# A nanobody against a clostridial Immunity protein 63 domain-containing protein

The starting nanobody sat against the target with both its loops and its framework, and CDR3 reached onto a helical face. No experimental measurements were used: all structures and binding effects are computational predictions.

Target sequence: MISFKQNEYNKILNEINKKLSTCGYTIDDLFFHHLHFDIKFTDPFGVYIAIEKQSYIVYYLNIHGVENKETFSTREELIFQIIWDGVVNYTLQTYKNNYRKAALDLLRKIDINYYNRIVSRKSLSL

Starting nanobody: QVQLQESGGGLVQAGGSLRLSCAASGTLSSFSAMGWYRQAPGKEREFVATIGSDGSTAYADSVKGRFTISRDNAKNTVYLQMNSLKPEDTAVYYCAVRLRVEGLPFRSVPYWGQGTQVTVSS

Computed backbone of the complex, before any changes:
Amino acid sequence: MISFKQNEYNKILNEINKKLSTCGYTIDDLFFHHLHFDIKFTDPFGVYIAIEKQSYIVYYLNIHGVENKETFSTREELIFQIIWDGVVNYTLQTYKNNYRKAALDLLRKIDINYYNRIVSRKSLSL
Amino acid sequence: QVQLQESGGGLVQAGGSLRLSCAASGTLSSFSAMGWYRQAPGKEREFVATIGSDGSTAYADSVKGRFTISRDNAKNTVYLQMNSLKPEDTAVYYCAVRLRVEGLPFRSVPYWGQGTQVTVSS
């Protein structure tokens, strides 16, 4: 039997991969297998997704444990953050000096609404 | 830009030793930790060891007591001394650094080298 949490994790993963498939990517392509849905915290450079009560949480570790976390009230806001994180991670690795433009170009191809949200932010300099 | 240059891999008999090096270049404003991951054929990339700017270290259980990570901050270089090597240590070893990227507050983003092959024959 699939638990409520496992069903939610599957929905998150499936929705992300559906959005990425339009450009031929999976989430593992973007995160190099460092996106985790367990909180075993065995990967100090990993990004960990958890569901606690009514919140979606992303954990960021250092060698001493959880360094930071971000909390989202909806699955949709979590997915936006994870896709943007993955796009930046991938393009930084792939395009080096031009990664910021490459990230915006890729995000626009994945989801134009996500692209518009990023470019409308006054505090972001890309 | 960030560039990572791994070296020191090779073929070694079980029980032998190797020393991996990774030199990092570029302007890394959030260069708080460097480390090593490895990927064996048909398996996911896994954590091996990391060292923070404060000198703190962490190791995967499978390598504790056999591997030692160290760093030379003046050279932006991290080392992995691998002793008592076993065939199951065979993998591509990737240097990794923790980056802080504008627009992604409160997170680390792994940035990877190209890897160096370690093969331990029985």

Numbering is sequential along each chain. Binder A33, Y37, A96, R98 and P110 surrounded target loop residue F45. On the helical face, binder L104 lay against target D85 and V88, and binder Y111 against target L92 and Q93. Each round was compared with the parent sequence, the best design up to that point.

## 1. Position 104

L104→G in CDR3 was predicted to be severely damaging. The leucine had rested on target D85 and V88, and the variant had no reliable pose. Glycine removes the side chain and loosens the backbone, and either could have mattered.

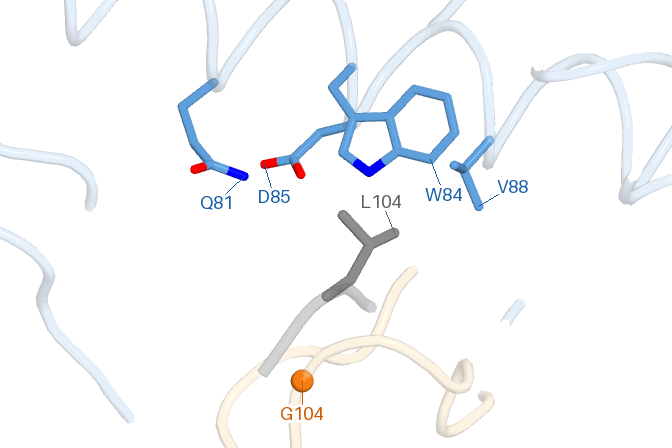
L104→G near target W84, D85 and V88, with the old side chain gray, the new one orange and target residues blue. Only one of the repeated predictions is pictured each time, with dashes for its possible hydrogen bonds; the text follows the consensus of the predictions, so the two can differ.

## 2. Positions 104, 109 and 111

Together, L104→T, V109→I and Y111→F in CDR3 gave a predicted loss. Binder V109 had only grazed target N89, while Y111 had hydrogen-bonded to target K96 and L104 had covered target V88. With no dependable pose, the cause remained unclear.

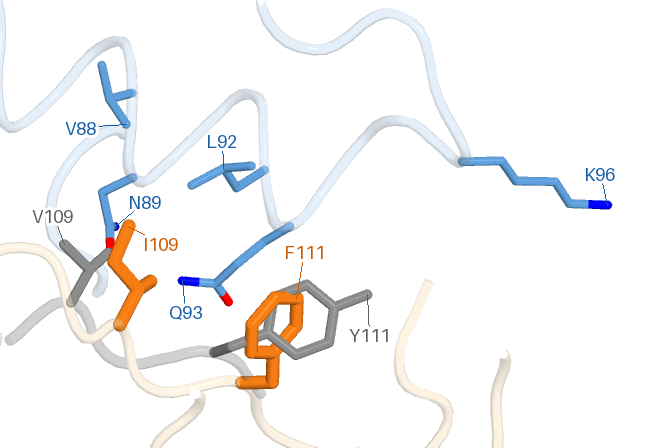
Y111→F and V109→I near target N89, L92, Q93 and K96.

## 3. Positions 54, 106 and 110

D54→L in CDR2, with F106→I and P110→E in CDR3, was predicted to weaken binding greatly. Binder D54 had hydrogen-bonded to target H64, F106 had brushed target N68 and E70, and P110 had touched target F45. A charge beside that ring may be unfavorable, but the pose was uncertain and no substitution was isolated.

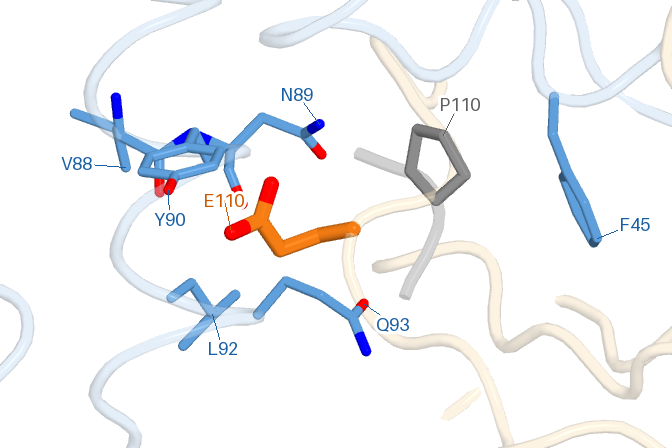
P110→E, laid onto the earlier pose, near target F45, N89 and Q93.

## 4. Position 110

P110→I was predicted to be tolerated, with little net change. Isoleucine kept the contact with target F45, reached target H34 and made backbone hydrogen bonds to target N89 and Q93. Losses elsewhere, including the salt bridge from binder E102 to target R100, may have offset this. The parent sequence was kept.

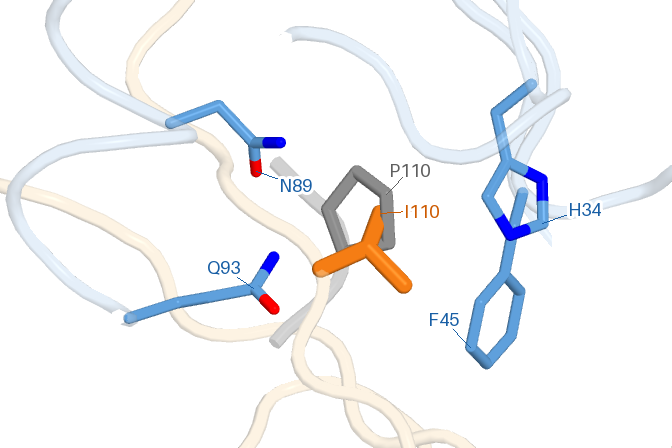
P110→I with target H34, F45, N89 and Q93.

## 5. Position 104

L104→T alone was predicted to be damaging. Threonine found no stable partner where leucine had met target D85 and V88, suggesting that it was too short to reach the helix.

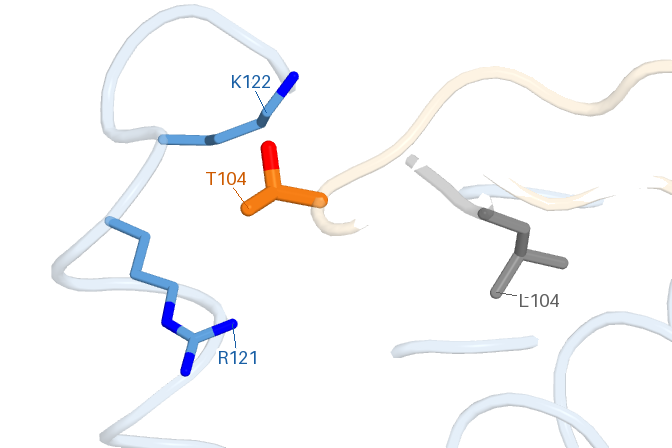
L104→T near target R121 and K122, with the old binder laid onto the new pose.

## 6. Position 98

R98→Q in CDR3 was predicted to be advantageous and entered the parent sequence. Glutamine gave up the salt bridge to target E67 but still lay against target F45 and N62 and hydrogen-bonded to the backbone of target L61. Binder T50 gained target F45, and binder F106 gained target Y60 and E70. A smaller, neutral side chain may have let its neighbors settle closer.

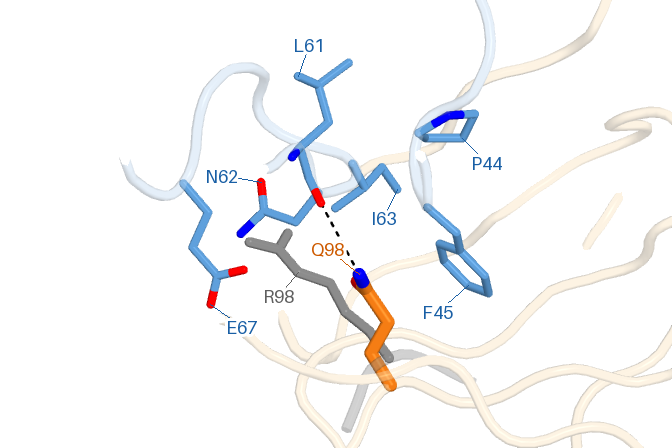
R98→Q with target F45, L61, N62 and E67.

## 7. Positions 96, 106 and 107

A large predicted loss followed A96→P, F106→N and R107→P in CDR3, and no convincing pose emerged. Binder A96 had touched target F45, F106 had spanned target Y60, E70, Q81 and D85, and R107 had formed a salt bridge with target D85. The prolines may have distorted the loop.

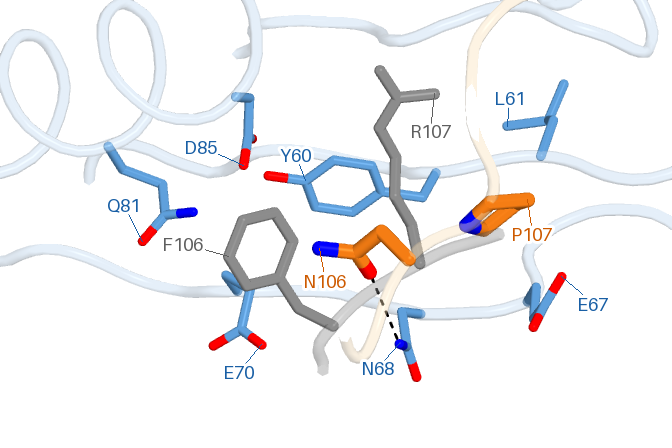
F106→N and R107→P near target Y60, E70, Q81 and D85.

## 8. Position 111

Y111→S was predicted to weaken binding sharply. Tyrosine had covered target L92, Q93 and K96 and hydrogen-bonded to the lysine, whereas serine only skimmed the last two. Serine also carries a hydroxyl, so the ring's bulk and reach probably mattered.

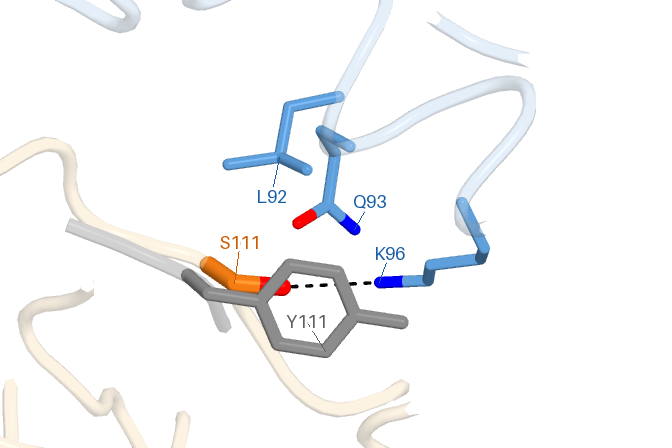
Y111→S with target L92, Q93 and K96.

## 9. Positions 54, 100 and 104

D54→E, R100→E and L104→I were jointly predicted to be very damaging. Binder position 54 stayed marginal at target H64, but the charge reversal at CDR3 position 100 removed a salt bridge to target E67. The pose shifted: binder I104 met target L92 and L126 instead of D85 and V88, and binder Y37 left target F45.

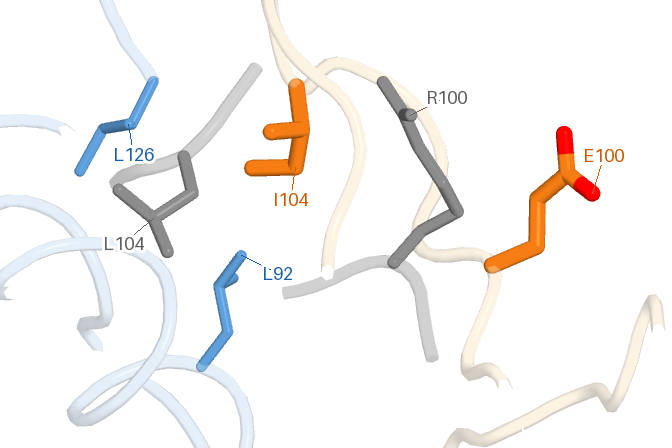
L104→I and R100→E with target L92 and L126, the old binder laid onto the new pose.

## 10. Positions 56, 96 and 102

S56→N in CDR2, with A96→K and E102→Q in CDR3, produced a predicted loss. Binder N56 gained target H64, but K96 met target H34 instead of F45, and Q102 lost the salt bridge to target R100. Binder Y37 again left target F45 as the pose moved, perhaps because lysine crowded the site.

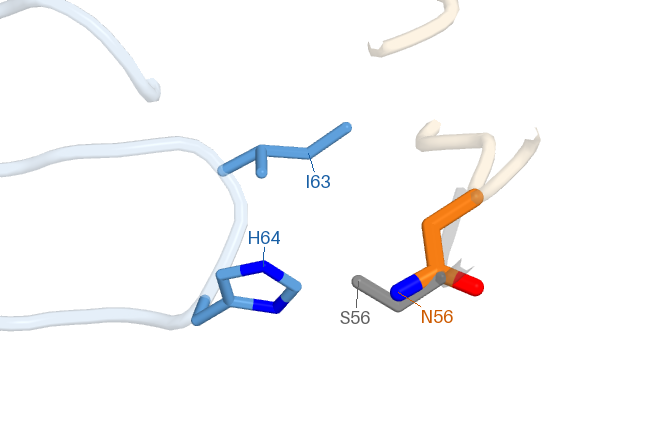
S56→N with target I63 and H64.

## 11. Position 101

V101→L in CDR3 was predicted to strengthen binding and was carried forward. Both side chains lay against target L92 and Y99, and the longer leucine may have fitted that nonpolar patch better. Contacts elsewhere were both gained and lost, leaving the explanation uncertain.

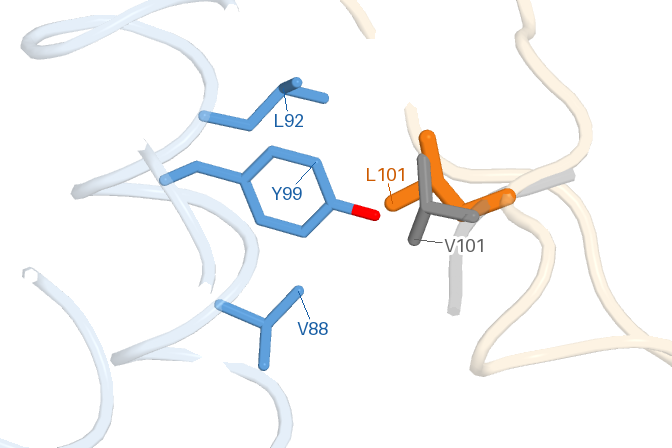
V101→L with target V88, L92 and Y99.

## 12. Positions 97, 104 and 111

The CDR3 substitutions V97→N, L104→F and Y111→Q brought a large predicted loss. Binder position 97 remained peripheral to target F45, and F104 extended from target V88 onto W84 and D85. Binder Q111, however, lost target L92 and K96. That echoed round 8, although the effects were not separated.

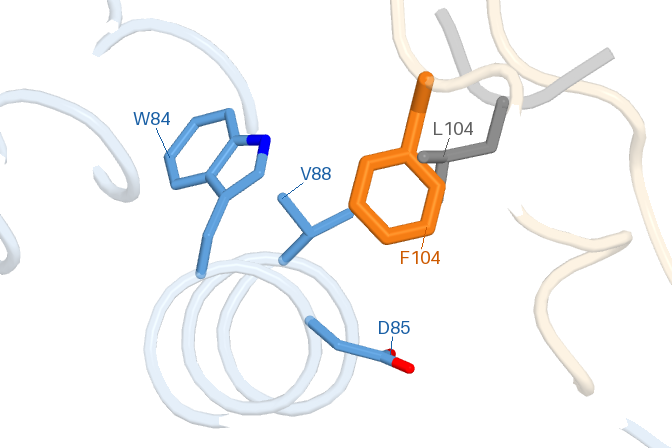
L104→F with target W84, D85 and V88.

## 13. Positions 32, 103 and 106

S32→N in CDR1, with G103→W and F106→G in CDR3, gave a predicted gain, and all three joined the parent sequence. Where glycine had made no lasting contact, binder W103 covered target W84, V88, Y99, R100 and L124. Binder G106 exchanged packing on target N68 for a backbone hydrogen bond, and N32 grazed target E67. The tryptophan was a plausible contributor but was not isolated. Binder Y111 lost its hydrogen bond to target K96, so that bond appeared dispensable.

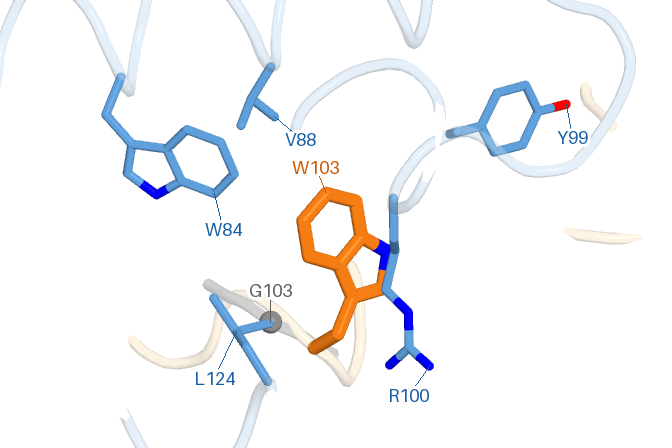
G103→W with target W84, V88, Y99, R100 and L124.

## 14. Positions 34, 58 and 104

M34→I in CDR1, A58→Y in CDR2 and L104→R were predicted to be advantageous together and were retained. Binder position 34 stayed marginal at target F45. Unlike alanine, binder Y58 reached target I63 and hydrogen-bonded to target H64. Binder R104 kept target V88 and paired with target D85, while binder R107 switched its salt bridge from target D85 to E70. Arginine's long stem and charged tip seemed suited to adjacent nonpolar and acidic residues.

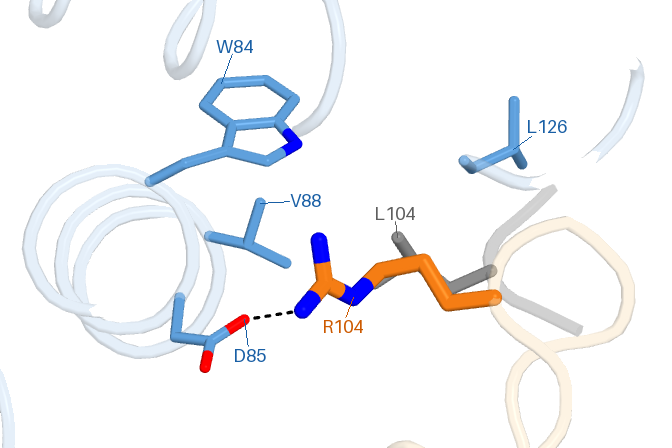
L104→R with target W84, D85 and V88.

## 15. Position 103

W103→L was predicted to be strongly damaging. Leucine touched only target R100, giving up target W84, V88 and Y99, including a hydrogen bond to the tyrosine. Binder Y58 also lost its bond to target H64. In this setting, leucine seemed a poor replacement for the broad indole ring.

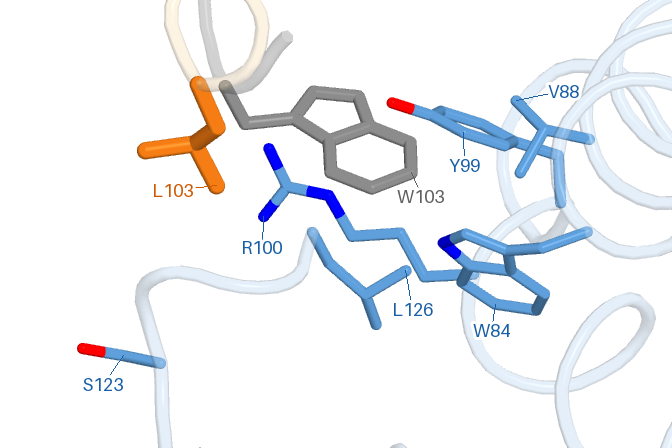
W103→L with target W84, V88, Y99 and R100.

## 16. Positions 58, 97 and 108

Y58→R, V97→A and S108→R were predicted to weaken binding. Binder R58 kept target I63 but lost the hydrogen bond to target H64, and A97 remained peripheral. In CDR3, binder R108 replaced a hydrogen bond to target E67 with a salt bridge, which did not make the combination favorable.

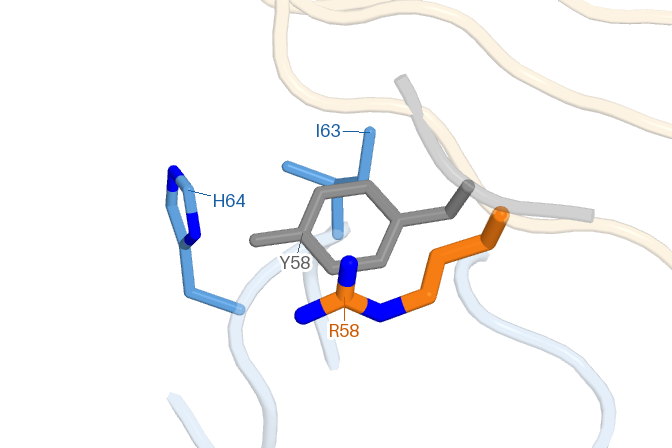
Y58→R with target I63 and H64.

## 17. Positions 58, 98 and 103

Y58→L, Q98→H and W103→G were predicted to be tolerated, and the parent sequence stayed. Binder L58 lay against target P44 and I63 without bonding to H64. Binder H98 kept target F45 and N62 but lost the bond to target L61, and G103 had no stable contact. Binder L101 regained target L92 and Y99, possibly compensating for the tryptophan. The contacts did not fully explain the contrast with round 15.

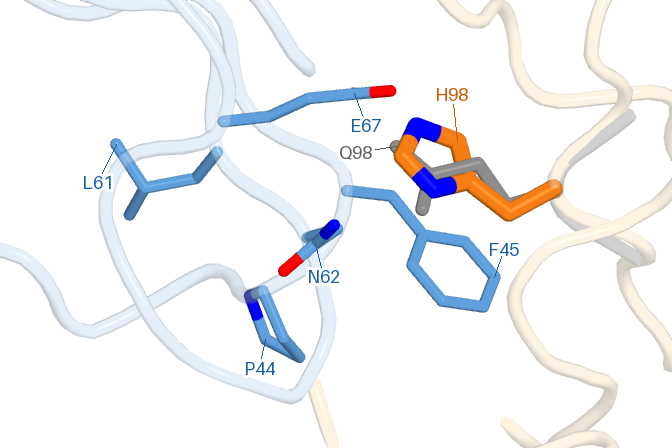
Q98→H with target F45, L61, N62 and E67.

## The final design and the target's preferences

The best design came from round 14 and showed a large predicted gain over the start, with a confidently modelled interface. It carried S32→N, M34→I, A58→Y, R98→Q, V101→L, G103→W, L104→R and F106→G.

Final nanobody: QVQLQESGGGLVQAGGSLRLSCAASGTLSSFNAIGWYRQAPGKEREFVATIGSDGSTYYADSVKGRFTISRDNAKNTVYLQMNSLKPEDTAVYYCAVQLRLEWRPGRSVPYWGQGTQVTVSS

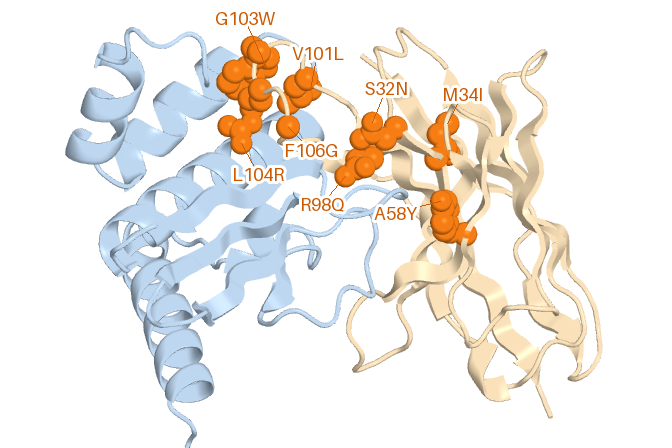
The whole final complex, with the target pale blue, the binder pale orange and side chains that differ from the start as orange spheres.

The predictions favored enclosing target F45 with binder Y37, a small A96, a neutral Q98 and a nonpolar proline or isoleucine at 110. On the helical face, they favored tyrosine at binder 111 against target L92 and Q93, and leucine or arginine at 104 against target D85 and V88. Leucine at binder 101 was preferred to valine. Tryptophan at 103 suited the patch around target W84 and Y99, though glycine was tolerated alongside other substitutions. Binder Y58 complemented target I63 and H64, with support only from combinations.

The clearest substitutions to avoid were glycine or threonine at binder 104, serine at 111 and leucine at 103. Combinations that put charges at binder 96 or 110, or added prolines to CDR3, were also disfavored. Overall, the predictions favored well-fitted packing around target F45 and along the helical face more consistently than additional salt bridges.